Varying a minibinder against a Lactobacillaceae nucleotidyltransferase

One arginine on a helix of the target meets the starting binder in three ways: through a hydrogen bond, a salt bridge and an aromatic ring resting against it. The target is a nucleotidyltransferase family protein from Lactobacillaceae, and its partner is a 65-residue minibinder. All structures and outcomes here are computed, not measured.

Target: MKEKSASEKIVKDIVQANQDLMCILKIIKNLELRQGTLTAGSIRNTVWQVLSNQGVALQTDIDLVFFDPLKSQEYDTLLERQLCKNHPEYNWQVKNEVYMHNYDFNDQAPFTSVTDAIAHFVETPTCIGAYLNQEENIALIAPYGTDDLVKFICRPVPTFMVDQAHISIFKNRVQRKNWLTRYPQLKVLL

Starting binder: SLQEKYGRDDGRTLEEKMIDLLKNYAHEGDFDQNELFEIFNLKDEESKEELKELRRKYRRKFRRF

Backbone model:
């Protein structure tokens, strides 16, 4: 660990203070998955709700990712069913990122890790992950840093800037999520 | 809007609407559970449970973010 940014501390503090996210992180840790990570919308939305002084509620799926070449493609379906049975208060989505590189576009290179998979989401504020380390402290995965997230900057990741079709997916997603209405301070940068 | 295309009773079953959404829009973005409730205009718990099962059935077809 060479450096910590002020934005990383803000994100960690927000996650630490959230009872549901901490409960979820403990559940994920106890599964002992290889690179098991809470990611995407639950973290992004919670950070935005807190920093906007809004009521905080989980409104998205709980995205659990991991990376294990020794597990079959069907294993994450079985795990997802177990989680929904044992923790029905959360809308679990479980993905082994070994198998996820071609779902959006053909001919993509295989991911090499959870970090690499998170770097291929659509926009930078969604490229965030968290897990509990061996000391039960929050560790973040943020391939593009946390500054965009805490500063309400929504920009597409590099893979979504490659042509107009990718840019349209980004724009349609921002509109469908209704983020500019929910968070008036949000700036969409291309 | 997607709700205009999928949120009315037009004679299709929920599964038929889900398949059409996947054919036409899966590559344009991910849909979480609450978004799908809004898109399909689901109000009652029976319909919502059906959607949850359909999400599981077609889970590999939805892009997730």
């Amino acid at each position: 660990m060479k450096e910590k940014s002020a934005s990383e501390k803000i994100v960690k503090d927000i996650v630490q203070a959230n009872q549901d996210l901490m409960c979820i992180l403990k559940i994920i840790k106890n599964l002992e998955l290889r690179q098991g990570t809470l990611t995407a919308g639950s973290i992004r939305n919670t950070v935005w709700q807190v920093l906007s002084n809004q009521g905080v509620a989980l409104q998205t799926d709980i995205d659990l990712v991991f990376f294990d070449p020794l597990k079959s493609q069907e294993y994450d379906t079985l795990l997802e069913r177990q989680l929904c049975k044992n923790h029905p208060e959360y809308n679990w989505q479980v993905k082994n990122e070994v198998y996820m590189h071609n779902y959006d576009f053909n001919d993509q290179a295989p991911f090499t890790s959870v970090t690499d998979a998170i770097a291929h989401f659509v926009e930078t504020p969604t490229c965030i992950g968290a897990y509990l380390n061996q000391e039960e402290n929050i560790a973040l995965i943020a391939p593009y840093g946390t500054d965009d997230l805490v500063k309400f900057i929504c920009r597409p990741v590099p893979t979504f800037m490659v042509d107009q079709a990718h840019i349209s997916i980004f724009k349609n997603r921002v509109q469908r999520k209704n983020w500019l209405t929910r968070y008036p301070q949000l700036k969409v940068l291309l | 809007s997607l709700q205009e295309k999928y949120g009315r009773d037009d004679g299709r079953t929920l599964e038929e609407k889900m398949i059409d959404l996947l054919k036409n829009y899966a590559h344009e973005g991910d849909f979480d559970q609450n978004e799908l409730f809004e898109i399909f205009n689901l109000k009652d718990e029976e319909s919502k449970e059906e959607l949850k099962e359909l999400r599981r059935k077609y889970r590999r077809k939805f892009r997730r973010f």

Each step makes its replacements in the binder, working from the best design so far.

Step 1. G29E replaces a loop glycine that only grazes the target's R176. Predicted binding comes out weaker than for the starting design, so G29 stays. The variant has no reliable pose to inspect, but the loop may need glycine's flexibility.

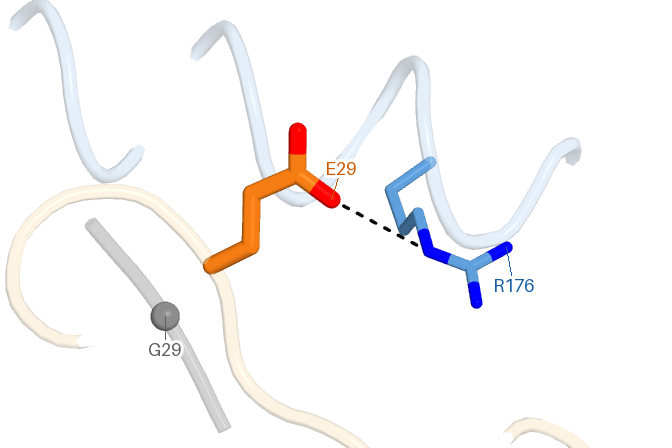
G29E beside target R176, with the old side chain gray, the new one orange and the target's residues blue. These views use one predicted model apiece and draw its polar contacts as dashes; the text follows the consensus of the predictions, so the two can differ.

Step 2. D32R reverses the charge of a loop residue lying against the target's D61. My read is a large loss in predicted affinity, and D32 is kept. The binder cannot be placed with confidence; perhaps arginine is too long for this spot.

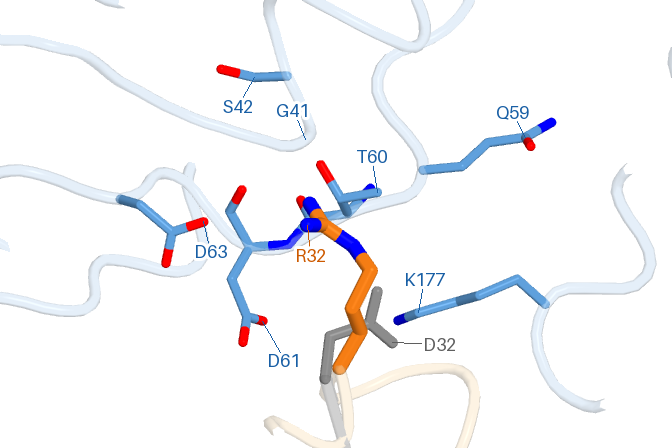
D32R laid onto the earlier pose, near target T60, D61, D63 and K177.

Step 3. F31H and Q33H come together. F31 rests on the target's R176, while Q33, in helix 3, hydrogen-bonds to target N91 and, through its backbone, D61. Carrying both, the design is predicted to bind far more weakly, and neither is kept. No dependable pose emerges, and either replacement could be responsible.

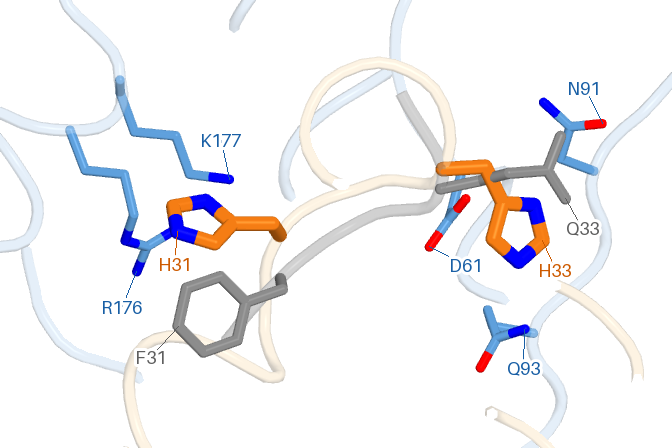
F31H and Q33H laid onto the earlier pose, near target D61, N91 and R176.

Step 4. R63P replaces an arginine in the binder's tail that forms a salt bridge with the target's D104. Following this replacement, modelled binding is enhanced, giving a new best design so far. P63 sits against target M100 and Y103. Elsewhere, binder E28 and R56 gain salt bridges to target R176 and E80 respectively, while binder R59 loses some contacts. Proline probably stiffens the tail and suits the nonpolar patch.

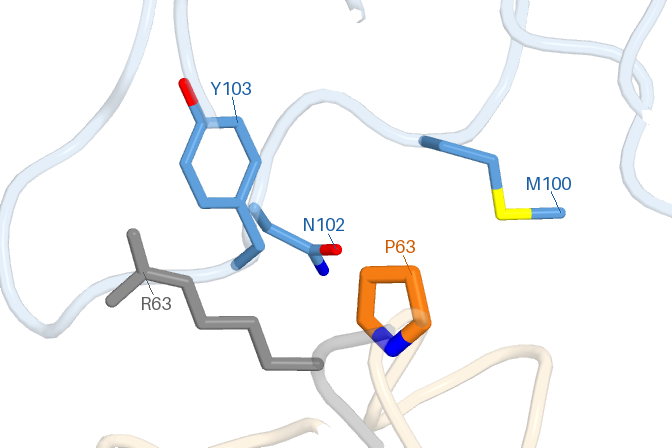
R63P near target M100, N102 and Y103, with the old binder laid onto the new pose.

Step 5. E28Q neutralizes a loop glutamate that holds the target's R176 by a salt bridge and a backbone hydrogen bond. Computed binding comes out about equal to the best design so far, so E28 remains. Glutamine keeps the backbone bond and leans on target N172, which may offset the missing charge pair.

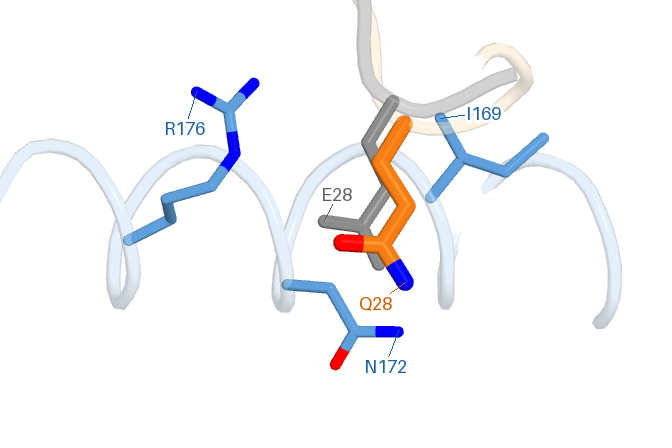
E28Q with target I169, N172 and R176.

Step 6. D30Q changes a loop aspartate that forms salt bridges with the target's R173 and K177, plus a backbone hydrogen bond to the latter. I read the prediction as probably no real difference, and D30 stays. Glutamine retains only the backbone bond, suggesting that these salt bridges are dispensable.

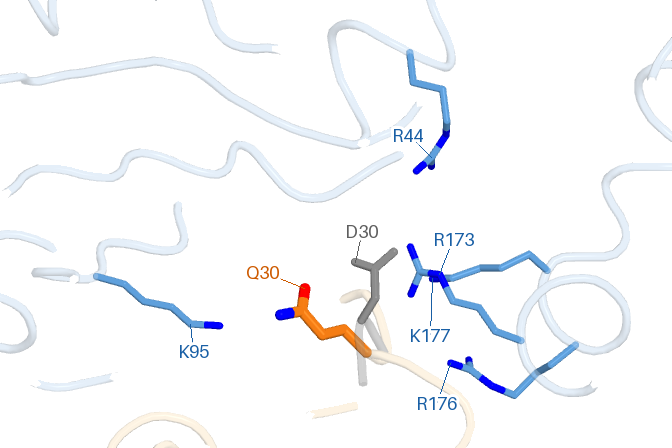
D30Q with target R173, R176 and K177.

Step 7. D32A trims an aspartate that touches the target's T60 and D61, hydrogen-bonds to the D61 backbone and pairs with target K177. Carrying alanine, the design is expected to be a weaker binder and is set aside. Only the T60 contact survives, so the lost polar contacts are a likely cause.

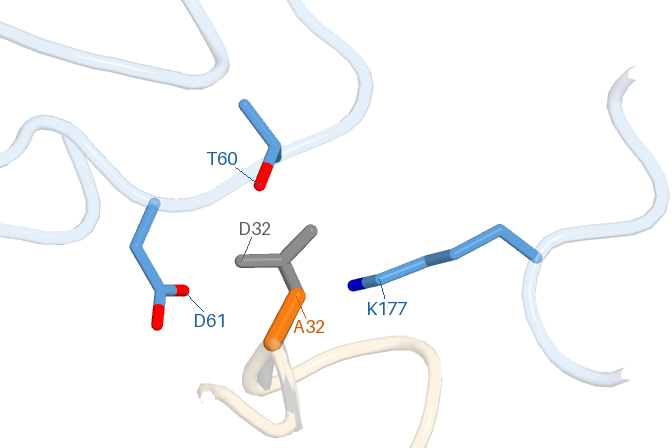
D32A with target T60, D61 and K177.

Step 8. D32E lengthens that same aspartate beside target T60, D61 and K177. Following the replacement, predicted binding is essentially unaltered, and D32 remains. Glutamate loses the K177 salt bridge but keeps the packing and the hydrogen bond to the D61 backbone. Set beside alanine, this suggests that the hold on D61 matters more than the salt bridge.

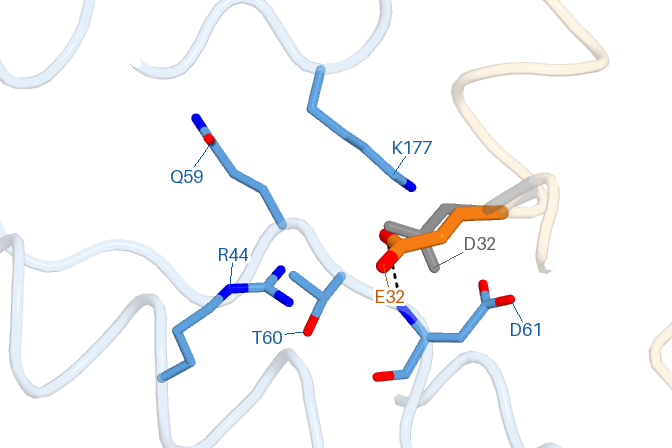
D32E with target Q59, T60, D61 and K177.

Step 9. R60E reverses the charge of a tail arginine resting on the target's Q73. With it, modelled binding comes out weaker, so R60 stays. The glutamate lands near target E74, and the two negative charges probably repel.

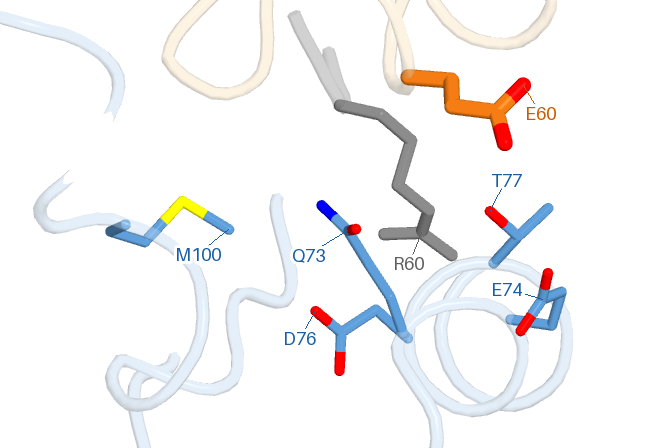
R60E with target Q73, E74 and D76.

Step 10. D30L puts a hydrophobic side chain where aspartate pairs with the target's R173 and K177. My read is a loss in predicted affinity, and the replacement is dropped. Leucine only brushes target R173, R176 and K177. Since neutral glutamine is tolerated, this charged neighborhood seems to call for polarity more than for a negative charge.

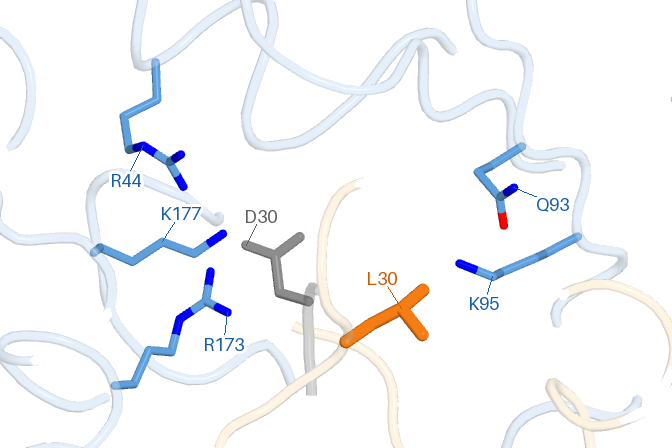
D30L with target K95, R173 and K177.

Step 11. E28W and R56E alter two salt bridge partners. E28 pairs with the target's R176, while R56, in helix 4, pairs with target E80 and lies against R81. Carrying both, the design is computed to be a far weaker binder and goes no further. Its pose is uncertain. Tryptophan's bulk or repulsion between E56 and target E80 could each contribute.

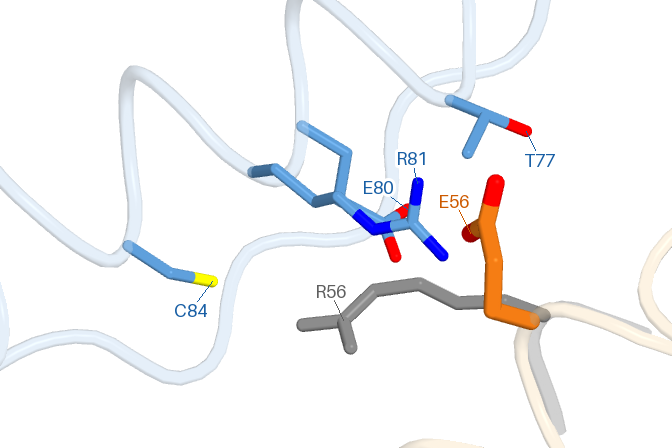
R56E laid onto the earlier pose, near target T77, E80, R81 and C84.

Step 12. R64F replaces a tail arginine that leans on the target's Y103. Following this replacement, predicted binding is enhanced, and the variant becomes the best design so far. F64 settles against target K95 and F121, where its ring plausibly covers nonpolar surface. Binder R59 regains a salt bridge to target D76, while binder D30 gives up its salt bridges and backbone bond at target R173 and K177.

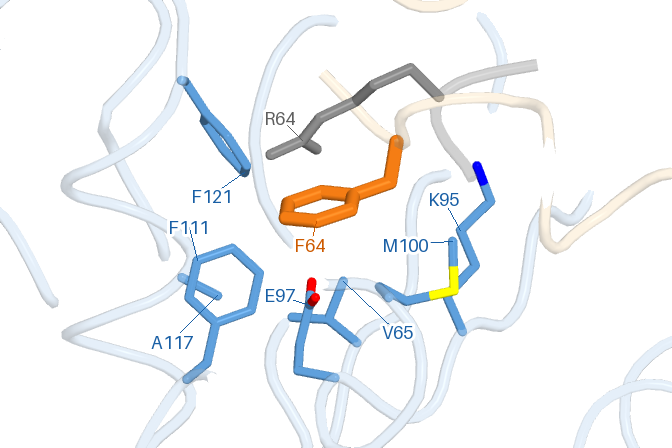
R64F with target K95, M100, F111 and F121.

Step 13. E35R and R59N are made together. E35, in helix 3, forms salt bridges with the target's R176 and K177. R59, in the tail, pairs with target D76 and E80 and hydrogen-bonds to T77 and the V94 backbone. Predicted binding comes out far weaker, and neither replacement is kept. There is no trustworthy pose, but both remove a charge that complements the target, so either could explain the loss.

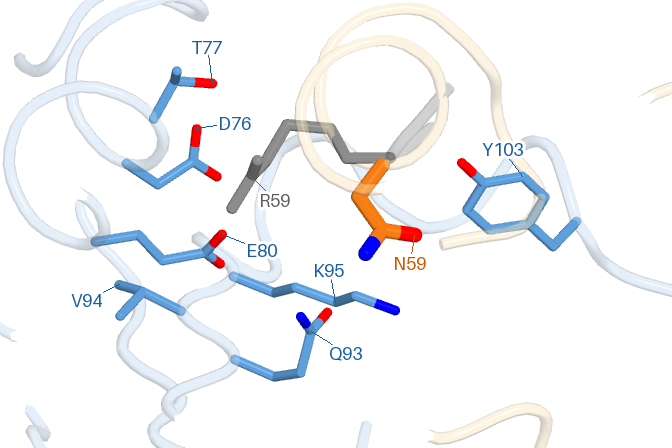
R59N laid onto the earlier pose, near target D76, T77, E80 and V94.

Step 14. E35R and F64W change the glutamate paired with target R176 and K177 and the ring resting on target K95 and F121. I read this as a large loss in expected affinity, so both are discarded. The binder's placement is again unresolved. E35R is the shared suspect, since it aims a positive charge at a positive patch, but it is never tested alone.

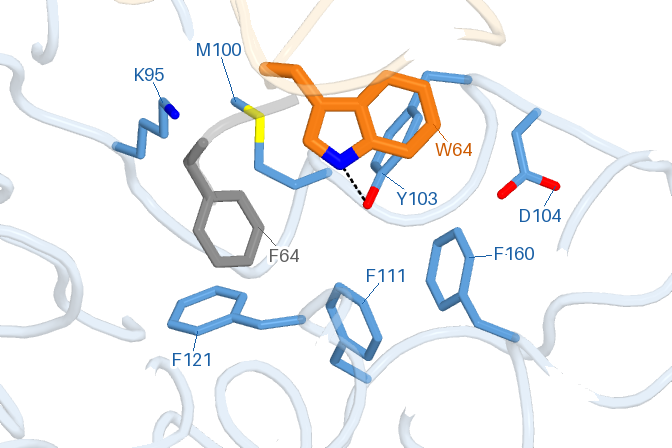
F64W with target K95, Y103 and F121.

Step 15. R60Y and F64K both alter the tail. R60 now pairs with the target's D76, hydrogen-bonds to its Q73 backbone and touches its Y99 and M100, while F64 rests on target K95 and F121. Carrying the pair, the design is predicted to be a stronger binder and becomes the best design so far. Y60 nestles among target Q73, D76, Y99 and M100, hydrogen-bonding to D76 and the N96 backbone. K64 makes no lasting contact, but binder F65 now reaches target H166 and I169. Tyrosine's ring and hydroxyl seem suited to this mixed surface, though the credit cannot be divided between the replacements.

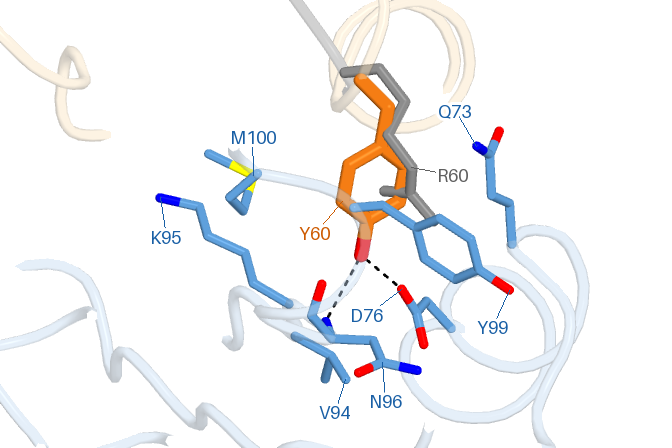
R60Y with target Q73, D76, N96, Y99 and M100.

Step 16. F31R and E53W replace the ring on the target's R176 and a helix 4 glutamate paired with target R81. Following these replacements, modelled binding is sharply reduced, and neither is carried forward. R31 still touches R176 but brings a like charge, W53 finds no steady partner, and binder F65 slips off target H166. Repulsion and the lost salt bridge may both contribute.

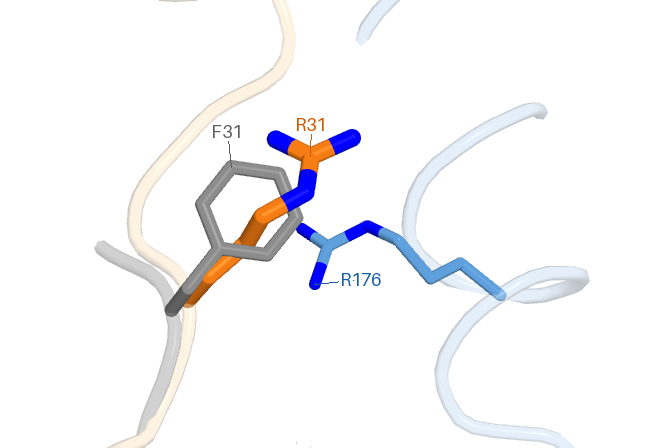
F31R beside target R176.

The best design overall comes from step 15. It differs from the start by R60Y, R63P and R64K, its predicted binding is far stronger, and its interface is modelled with confidence.

Final binder: SLQEKYGRDDGRTLEEKMIDLLKNYAHEGDFDQNELFEIFNLKDEESKEELKELRRKYRYKFPKF

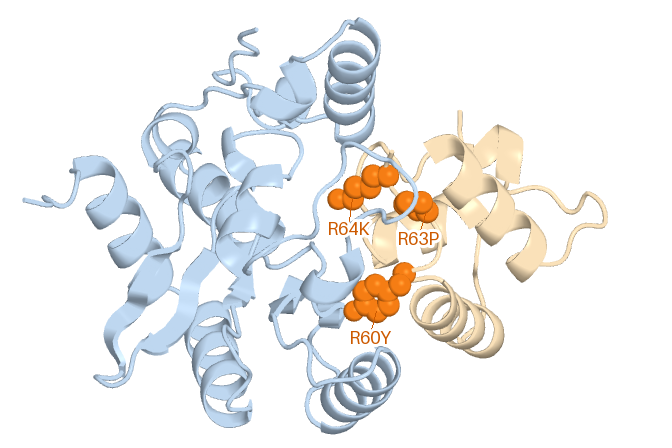
The final complex, with the target pale blue, the binder pale orange and the side chains that differ from the start as orange spheres.

So what does this target want? Around its R176 and K177, the predictions favor a binder offering the ring of F31 and the negative charge of E35, though both are tested only in paired replacements. The binder loop there does best with glycine at 29, a polar residue at 30 and aspartate or glutamate at 32, beside target T60 and D61. Position 28 accepts glutamate or glutamine. Nearby, binder Q33 hydrogen-bonds to target N91, and binder R55 pairs with target D61.

Along the target helix bearing E80 and R81, the favored design supplies complementary charges through R56, R59 and E53. In the binder's tail, the predictions favor proline at 63 and aromatic packing, supplied by Y60 and F65 when lysine occupies 64. They argue against leucine at 30, alanine or arginine at 32 and glutamate at 60, and, more tentatively, against positive charges facing the target's R176.